# Designing an antibody against cytochrome c oxidase assembly factor 6

The target is arthropod cytochrome c oxidase assembly factor 6: MSFPDKEKRQKCWDSRDRYWECLDKSGDQIEKCVEVRTLYETTCPSQWVKHFDRKREYLKFKERINEGYEPLDEKKNTKS

The starting antibody Fv, numbered sequentially along each chain: VH: QVQLQQSRAELARPGASVKMSCKASGYIDDNGLWQWVKQRPGQALEWIGYILPEMGRIKNNQKFKDKATLTADKSSSTAYMQLSSLTSDDSAVYYCARSDWRSTYWGQGTTLTVSS VL: DIVLTQSPAILSVTPGDSVSLSCRASQSIINLLHWYQQRSHESPRLLITYAKYRDSGIPSRFSGNGSGTDFTLNINSVETEDFGMYFCQQLYSVPFTFGGGTKLEIK

Computed backbone of the complex, before any changes:
Amino acid sequence: MSFPDKEKRQKCWDSRDRYWECLDKSGDQIEKCVEVRTLYETTCPSQWVKHFDRKREYLKFKERINEGYEPLDEKKNTKS
Amino acid sequence: QVQLQQSRAELARPGASVKMSCKASGYIDDNGLWQWVKQRPGQALEWIGYILPEMGRIKNNQKFKDKATLTADKSSSTAYMQLSSLTSDDSAVYYCARSDWRSTYWGQGTTLTVSS
Amino acid sequence: DIVLTQSPAILSVTPGDSVSLSCRASQSIINLLHWYQQRSHESPRLLITYAKYRDSGIPSRFSGNGSGTDFTLNINSVETEDFGMYFCQQLYSVPFTFGGGTKLEIK
């Protein structure tokens, strides 16, 4: 597995973030995010796309667990 | 990649307590979730509980709330499970598992035998 | 507690056969389901996360699908190393219960 150079890496992260933002705004309606998904798949190495897709599912799972805990912990930590 | 090493097999008397360990090595993200699972011979996996050390969160299967106590030591990347008031029903293989964003890794299991 | 019902309990096949293993949840668990393989005398091994994402190093003959209550693990062209137990686990709500398992055995 090779890492893209700095510029390619940043473009890949940006395209991932745009795709993730589209999913967040649409409530994971993938059909509304086809354009940003295509950019993401063409901008990032395919193995990174697989890793980030799984990472997003993991992050959603962890957020769900946190919502089941007392809100006081969330009040102290704001995360983007 | 992460490797989990569980403590050695235990032989115990009814009424005693044992404390098992599960140590993670390799590339370790501080945000991992630890789970403990029981498996009696020829039976399905039974979920005991989880500990999320980063958030200080512990959740137990209510079936095990008075049986199993889960703790962790972040500095050594080690999770622990103490089983108390042992009976023959506690004889089983106990697995730990640790999940991060890449995968879920399983330990080799610790066999507990409770006999009079 | 969420009950996961796996079927069939036993699946007897010849290497080269393609099979489907079912896991049905007593309520919707969205996509929060993992599949594990457990060979005789071994620890469980993660196959599929979140209903459909193959873990690293898992052969492409394994695939998962489903959401809500009905989930399937597919094994195309079973190989001799595939015989053993298969379990599903839901991570929707505590306790994170497992299914009873499907034993894949040689005919």
């Amino acid at each position: 597995m090779s890492f893209p150079d700095k510029e390619k890496r940043q473009k890949c992260w940006d395209s991932r973030d745009r795709y993730w933002e589209c999913l967040d705004k649409s409530g994971d309606q993938i059909e509304k995010c086809v354009e940003v998904r295509t950019l993401y798949e063409t901008t990032c190495p395919s193995q990174w796309v697989k890793h980030f897709d799984r990472k997003r599912e993991y992050l959603k799972f962890k957020e769900r667990i946190n919502e089941g805990y007392e809100p006081l912990d969330e009040k102290k930590n704001t995360k983007s | 990649q992460v490797q989990l090493q569980q403590s050695r097999a235990e032989l115990a008397r009814p009424g005693a307590s044992v404390k098992m360990s599960c140590k993670a090595s390799g590339y370790i993200d501080d945000n991992g979730l630890w789970q403990w699972v029981k498996q009696r011979p020829g039976q399905a996996l039974e979920w005991i509980g989880y500990i999320l050390p980063e958030m200080g969160r512990i959740k137990n299967n209510q079936k095990f709330k008075d049986k199993a106590t889960l703790t962790a030591d972040k500095s050594s990347s080690t999770a622990y499970m103490q089983l108390s008031s042992l009976t023959s029903d506690d004889s089983a293989v106990y697995y730990c598992a640790r999940s991060d964003w890449r995968s879920t890794y399983w330990g080799q299991g610790t066999t507990l035998t409770v006999s009079s | 507690d969420i009950v996961l019902t796996q079927s069939p309990a036993i699946l007897s096949v010849t290497p080269g056969d393609s099979v489907s293993l079912s896991c049905r949840a007593s309520q919707s668990i969205i996509n929060l389901l993992h599949w594990y393989q457990q060979r005789s005398h071994e620890s469980p091994r993660l196959l599929i996360t979140y209903a459909k994402y193959r873990d690293s190093g898992i052969p492409s003959r394994f695939s998962g699908n489903g959401s809500g209550t009905d989930f399937t693990l597919n094994i195309n062209s079973v190989e001799t190393e595939d015989f053993g137990m298969y379990f599903c686990q839901q991570l929707y709500s505590v306790p994170f219960t497992f299914g009873g398992g499907t034993k894949l055995e040689i005919k």

All structures and binding effects here come from computation rather than experiment.

## The rim around target Arg54 and Tyr58

Heavy-chain Arg102 and light-chain Ser56 both graze target Arg54, so what happens when they become Glu and Asn, respectively? Predicted affinity is essentially unchanged, and the starting design remains the baseline. Asn56 hydrogen-bonds to Arg54, while Glu102 only brushes it and target His51. The new bond may merely replace one to water.

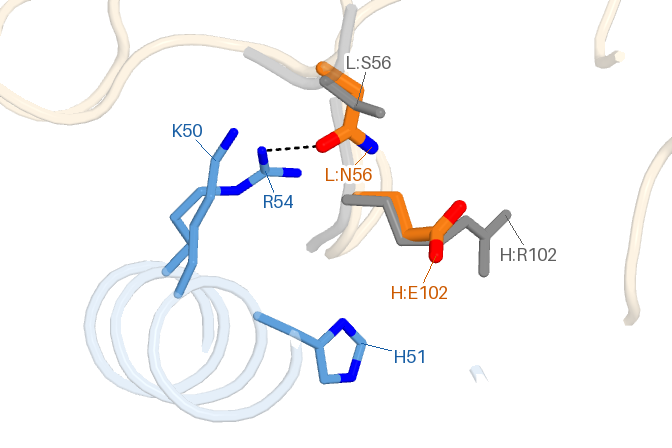
Heavy-chain Arg102 to Glu and light-chain Ser56 to Asn, with old side chains gray, new ones orange, and target Lys50, His51 and Arg54 blue. Dashes in these pictures mark polar contacts in a single prediction; only those that persist from model to model count as bonds in the text.

What about heavy-chain Tyr50 to Glu and Asp100 to Tyr, with light-chain Asn31 to Asp? The first two skim target Ile65 and Tyr58, and Asn31 hydrogen-bonds to target Glu57. This design is expected to reduce affinity sharply. No reliable pose emerges, though repulsion between Asp31 and Glu57 is plausible.

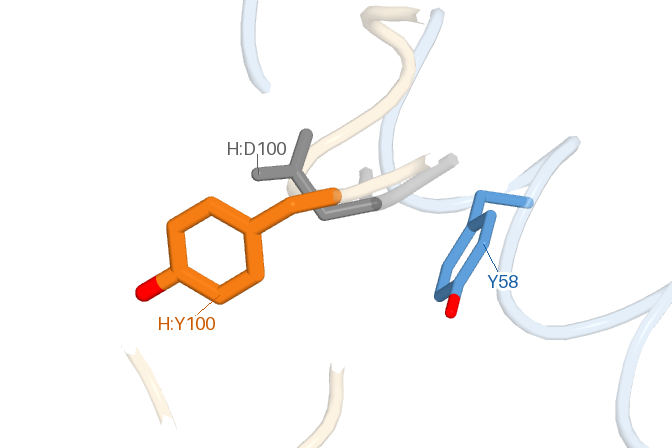
Heavy-chain Asp100 to Tyr beside target Tyr58, overlaid on the baseline pose.

## The patch around target Phe61, Arg64 and Ile65

Light-chain Tyr92 rests against target Arg64 and bonds to it through its backbone. Can it become Pro, alongside heavy-chain Ser99 to Asp and light-chain Asp55 to Asn at two marginal contacts? Expected affinity falls. Pro92 meets target Phe61, Arg64, Ile65 and Tyr69, but the backbone bond disappears, as do heavy-chain contacts with target Lys62. These losses may outweigh the added packing.

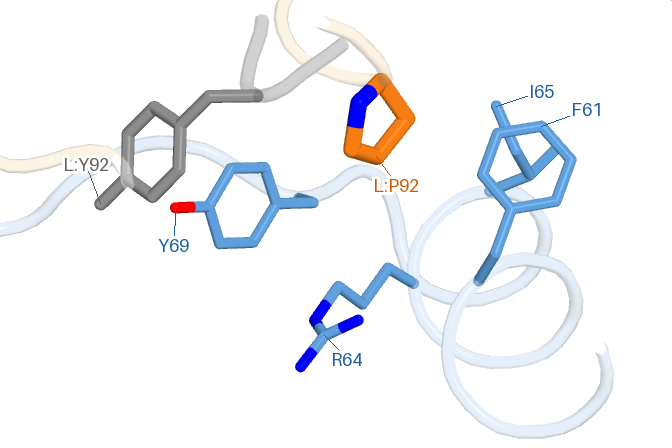
Light-chain Tyr92 to Pro among target Phe61, Arg64, Ile65 and Tyr69, in the new pose.

Heavy-chain Arg57 bonds to the backbone of target Ile65 and leans on Tyr69. How does Arg57 to Trp fare with heavy-chain Asp100 to Leu and light-chain Tyr92 to Glu? A large loss of affinity is predicted. Without a dependable pose, disruption at target Arg64 and Ile65 is only a guess.

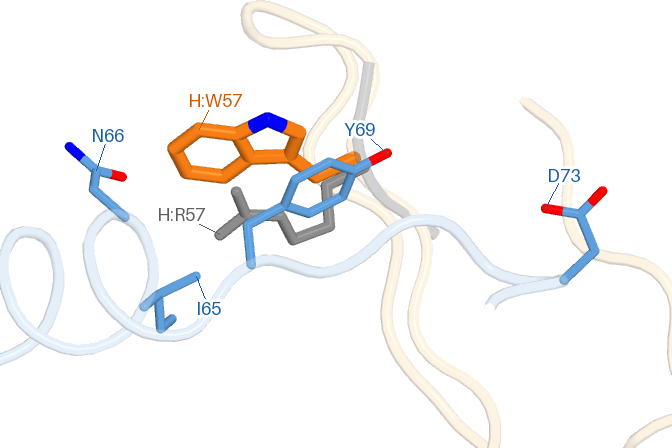
Heavy-chain Arg57 to Trp near target Ile65, Asn66 and Tyr69.

Light-chain Tyr53 covers target Asp53, Arg54 and Glu57. What if it becomes Gly, together with light-chain Tyr92 to Ile and heavy-chain Gly32 to Ala and Tyr50 to His? The combination is expected to reduce affinity greatly, and its placement is uncertain. Replacing three tyrosines may remove too much packing surface.

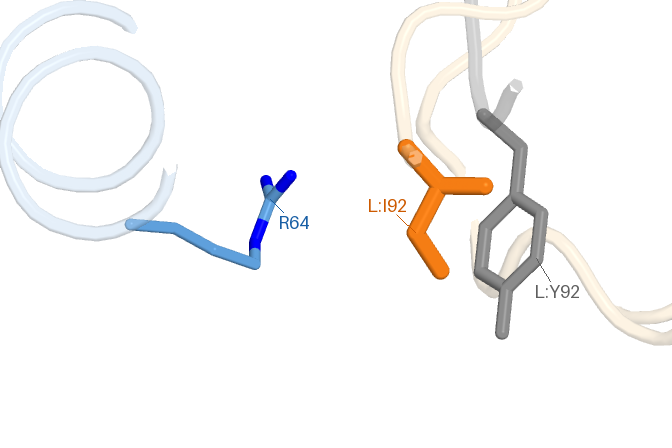
Light-chain Tyr92 to Ile beside target Arg64.

Light-chain Phe96 sits against target Phe61. What follows from Phe96 to Trp, paired with heavy-chain Arg102 to Leu? The pair is expected to enhance affinity and becomes the baseline. Trp96 reaches both Phe61 and target Ile65, and nearby packing grows, including heavy-chain Tyr50 against Ile65 and light-chain Tyr92 against target Pro71. Leu102 stays peripheral. The larger ring may fill this hydrophobic patch better, although neither substitution is tested alone.

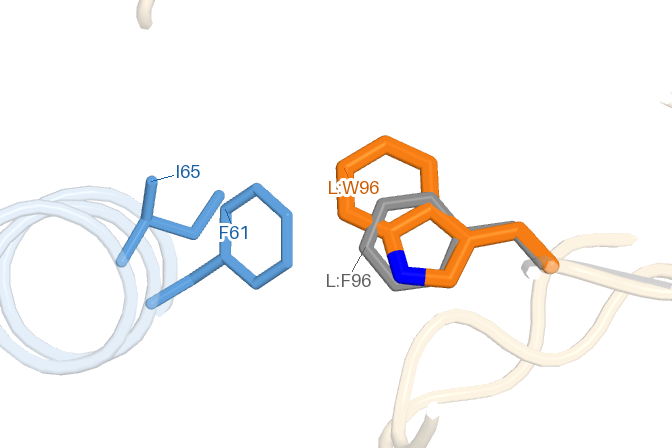
Light-chain Phe96 to Trp with target Phe61 and Ile65, in the new pose.

## The helix face from target Arg54 to Asn66

Heavy-chain Leu52 lies against target Lys62. Suppose it becomes Glu, with light-chain Asn31 to Arg, Tyr53 to His and Trp96 to Val? Modelled affinity drops steeply. There is no trustworthy pose to inspect, but Val is probably too small to span target Phe61 and Ile65.

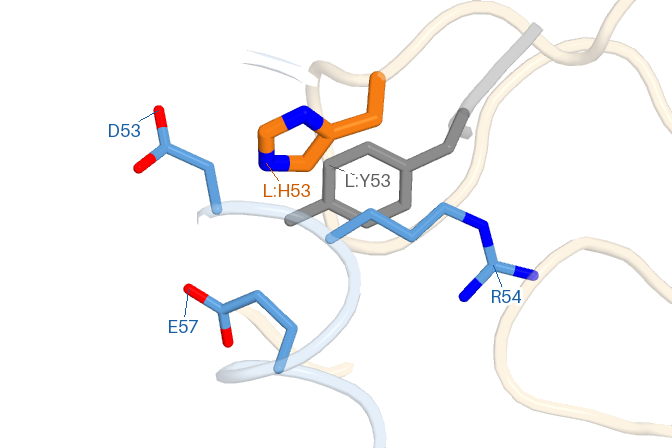
Light-chain Tyr53 to His near target Asp53, Arg54 and Glu57.

Light-chain Tyr50 stretches across target Glu57, Tyr58 and Phe61. Can Arg replace it, alongside light-chain Asn31 to Lys and Trp96 to His, and heavy-chain Leu102 to Trp? The design is expected to reduce affinity severely, with no well-defined complex. Positive charges near Glu57 apparently cannot compensate for altering the rings around Phe61.

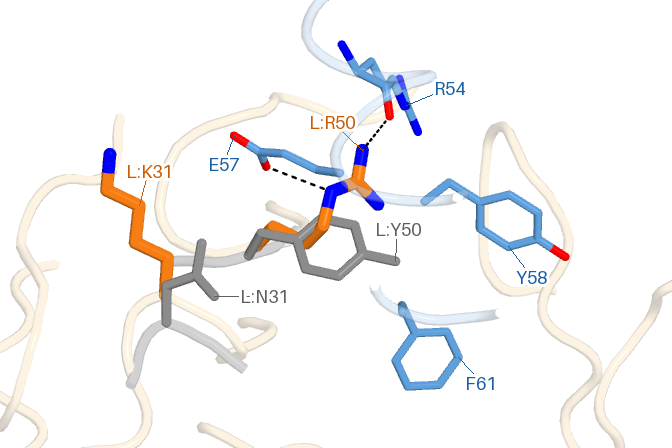
Light-chain Tyr50 to Arg and Asn31 to Lys, with target Arg54, Glu57, Tyr58 and Phe61.

In the heavy chain, Met55 touches target Asn66, Trp101 covers target His51, Lys55 and Tyr58, and Thr104 has no lasting contact. What do Met55 to Asn, Trp101 to Glu and Thr104 to Asp do? Predicted affinity rises, and all three enter the baseline.

Asn55 hydrogen-bonds to Asn66. Glu101 forms a salt bridge with Lys55 while packing against target Tyr58 and Leu59, and Asp104 forms another with target Arg54. The heavy-chain backbone at positions 100, 101 and 103 also bonds to Arg54. An acidic loop seems to suit this basic stretch, though the substitutions share the credit.

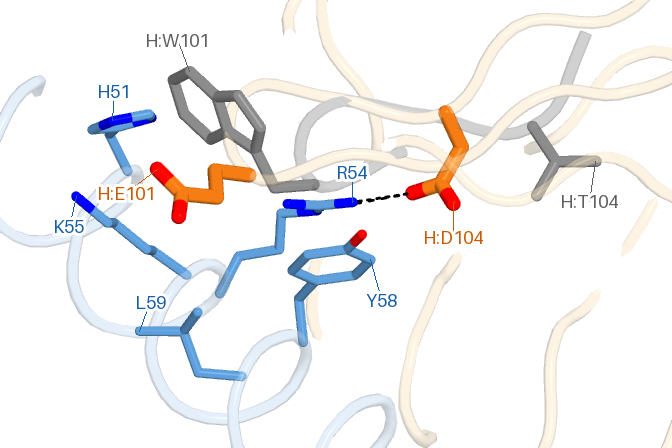
Heavy-chain Trp101 to Glu and Thr104 to Asp, with target Arg54, Lys55 and Tyr58.

Heavy-chain Arg57 now bonds to the target backbone at Ile65 and Asn66, while heavy-chain Leu33 skims target Tyr58, Phe61 and Ile65. What if both become Lys, with light-chain Tyr50 to Phe? Affinity is predicted to fall substantially. Phe50 keeps its packing partners, but the antibody shifts, Lys57 disengages and contacts with target Lys62 are lost. Placing a charged Lys33 beside a hydrophobic patch may contribute.

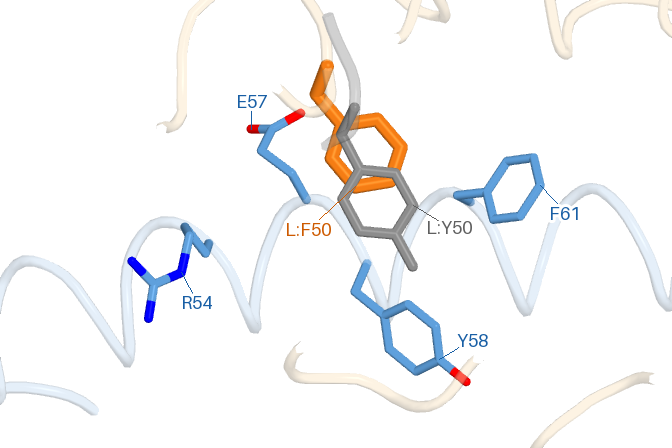
Light-chain Tyr50 to Phe against target Glu57, Tyr58 and Phe61.

How does heavy-chain Arg57 to Lys fare with light-chain Tyr53 to Trp and Tyr92 to Phe? Here Tyr53 contacts target Asp53 and Glu57, and Tyr92 reaches target Arg64, Pro71 and the Leu72 backbone. This set is expected to reduce affinity markedly. Lys57 lacks the old hydrogen bonds, Trp53 leaves Glu57, and Phe92 retains only Arg64. The missing hydroxyl probably explains the lost Leu72 bond.

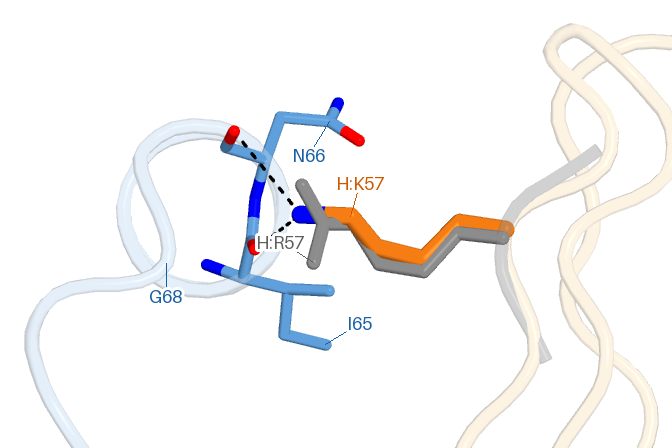
Heavy-chain Arg57 to Lys near target Ile65, Asn66 and Gly68.

The backbone of heavy-chain Ser99 bonds to target Tyr58, and light-chain Asn31 bonds to target Glu57. What comes of Ser99 to Ile and Asn31 to Tyr? Computed affinity declines. Ile99 trades its bond for packing, while Tyr31 bonds to both Glu57 and target Lys60. The contacts do not readily explain the decline.

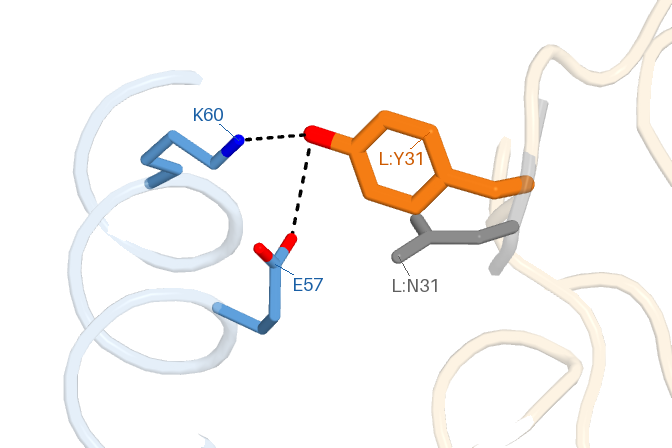
Light-chain Asn31 to Tyr with target Glu57 and Lys60.

Light-chain Tyr50 and Leu91 both press on target Phe61. Can they become Val and Pro, respectively, with heavy-chain Leu102 to Phe? The prediction is much weaker binding. Phe102 packs against target His51, but Val50 loses target Tyr58 and Phe61, the pose moves, and light-chain Asn31 and Leu32 lose contacts too. Val likely lacks the ring's reach.

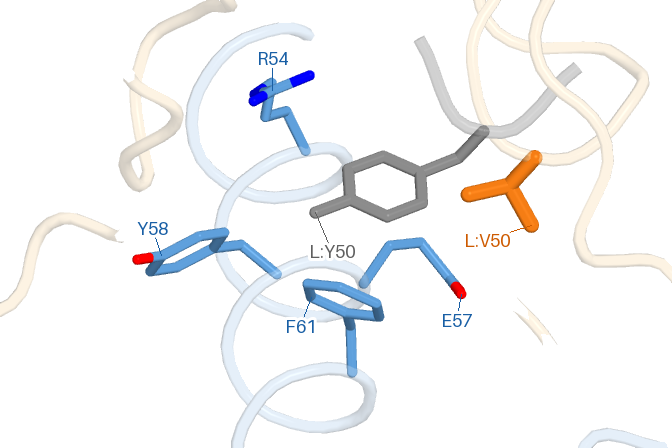
Light-chain Tyr50 to Val beside target Glu57, Tyr58 and Phe61.

## The heavy-chain CDR3 loop and its neighbors

Heavy-chain Glu101 pairs with target Lys55, Ser103 bonds to target Arg54, Leu102 is peripheral and Trp34 has no stable contact. What about Trp34 to Tyr, Glu101 to Phe, Leu102 to Phe and Ser103 to Thr? Together they are expected to reduce affinity. Phe101 packs much as the original Trp did, without a salt bridge. Backbone bonds to Arg54 vanish at 101 and 103, though one appears at 102. Charge pairing may matter more here than aromatic bulk.

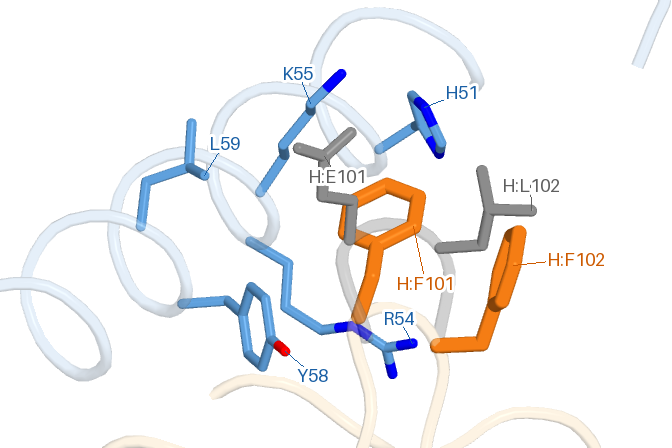
Heavy-chain Glu101 to Phe and Leu102 to Phe, with target His51, Arg54, Lys55 and Tyr58.

What happens with heavy-chain Arg57 to Lys, Ser99 to Ala and Ser103 to Gly, plus light-chain Tyr53 to Leu? The old heavy-chain residues bond to target Ile65, Asn66, Tyr58 and Arg54, and Tyr53 rests on target Asp53 and Glu57. This design is expected to enhance affinity and takes over as the baseline.

In a shifted pose, Ala99 and Gly103 keep their backbone bonds, Ala99 adds packing against Tyr58, and Leu53 adds Arg54. Lys57 keeps only the bond to Ile65. Smaller side chains may let the loop settle closer. Since Lys57 also occurs in two much poorer designs, the accompanying substitutions probably make the difference.

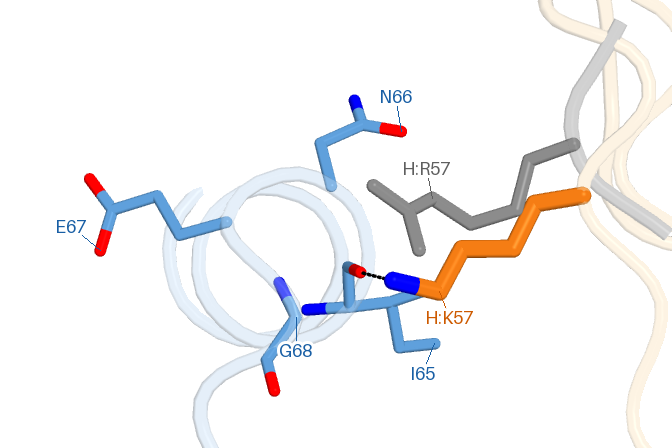
Heavy-chain Arg57 to Lys beside target Ile65, Asn66, Glu67 and Gly68.

Heavy-chain Tyr50 touches target Ile65, while the backbones of heavy-chain Gly103 and light-chain Asp55 bond to target Arg54 and Lys50. How do Tyr50 to Pro, Gly103 to Glu and Asp55 to Asn fare? Expected affinity plunges. Glu103 keeps the backbone bond but gains no salt bridge, and Pro50 and Asn55 disengage. The antibody moves and heavy-chain Ala99 loses target Tyr58, suggesting a disturbed overall fit.

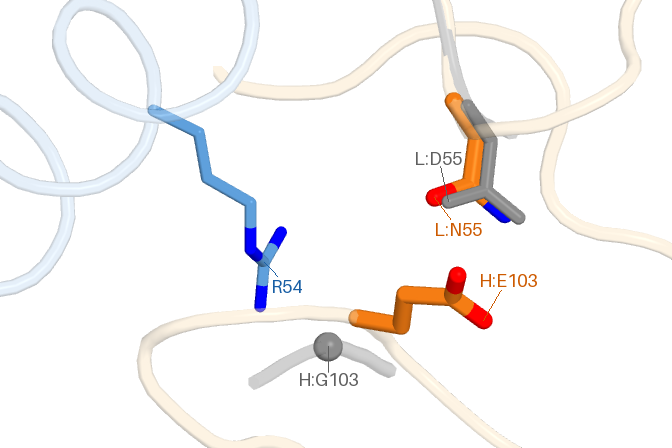
Heavy-chain Gly103 to Glu and light-chain Asp55 to Asn near target Arg54, in the new pose.

The backbone of heavy-chain Asn31 bonds to target Lys62. What if it and heavy-chain Glu101 both become Gln, with light-chain Tyr50 to Ile and Asp55 to Glu? These substitutions are expected to reduce affinity greatly. Gln31 bonds to target Tyr58 and Lys62, and Glu55 pairs with target Arg54, but the pose shifts and the salt bridges from heavy-chain 101 and 104 disappear. Ile50 also loses target Tyr58 and Phe61. Both kinds of loss probably contribute.

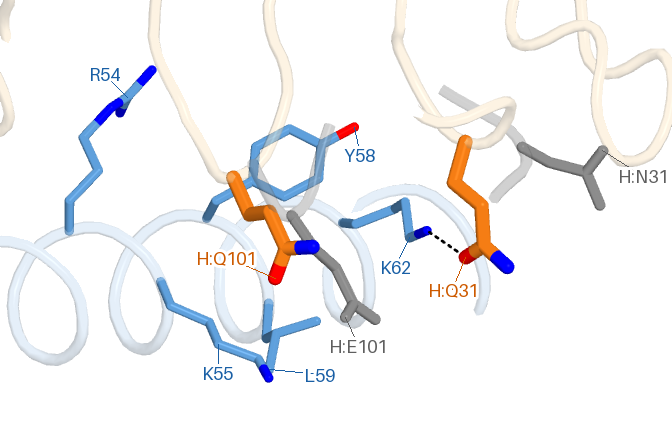
Heavy-chain Glu101 to Gln and Asn31 to Gln, with target Arg54, Lys55, Tyr58 and Lys62.

## What this target wants

The best design carries heavy-chain Asn55, Lys57, Ala99, Glu101, Leu102, Gly103 and Asp104 with light-chain Leu53 and Trp96. Its interface is modelled with confidence, and its predicted affinity is far above that of the start.

Its sequence: VH: QVQLQQSRAELARPGASVKMSCKASGYIDDNGLWQWVKQRPGQALEWIGYILPENGKIKNNQKFKDKATLTADKSSSTAYMQLSSLTSDDSAVYYCARADELGDYWGQGTTLTVSS VL: DIVLTQSPAILSVTPGDSVSLSCRASQSIINLLHWYQQRSHESPRLLITYAKLRDSGIPSRFSGNGSGTDFTLNINSVETEDFGMYFCQQLYSVPWTFGGGTKLEIK

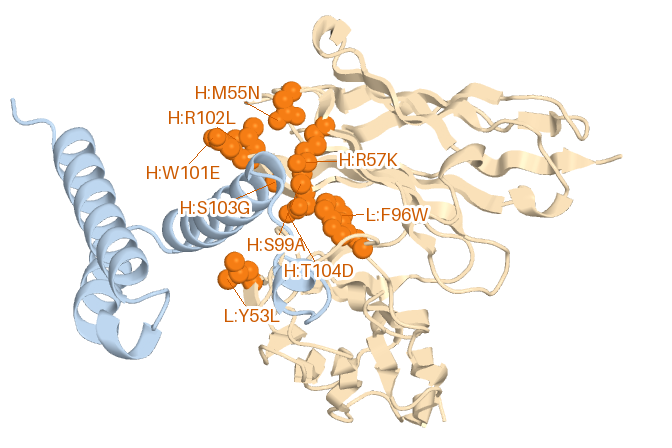
The final complex, with the target pale blue, the antibody pale orange and substituted side chains as orange spheres.

The predictions favor acidic side chains at heavy-chain 101 and 104, facing target Lys55 and Arg54, and small residues at 99 and 103 in a loop that bonds through its backbone. Around target Phe61 and Ile65, they favor broad rings and hydrophobic packing from light-chain Leu32, Tyr50, Leu91 and Trp96 and heavy-chain Tyr50.

At the edges, the favored design pairs light-chain Asn31 with target Glu57, heavy-chain Glu54 with target Lys62 and heavy-chain Asn55 with target Asn66. Light-chain Tyr92 covers target Arg64 and Pro71.

The predictions disfavor designs that replace either chain's Tyr50 or light-chain Asn31 or Tyr92, shrink light-chain Trp96, or remove the charge of heavy-chain Glu101. Because every design changes several residues, these preferences describe combinations more securely than single substitutions.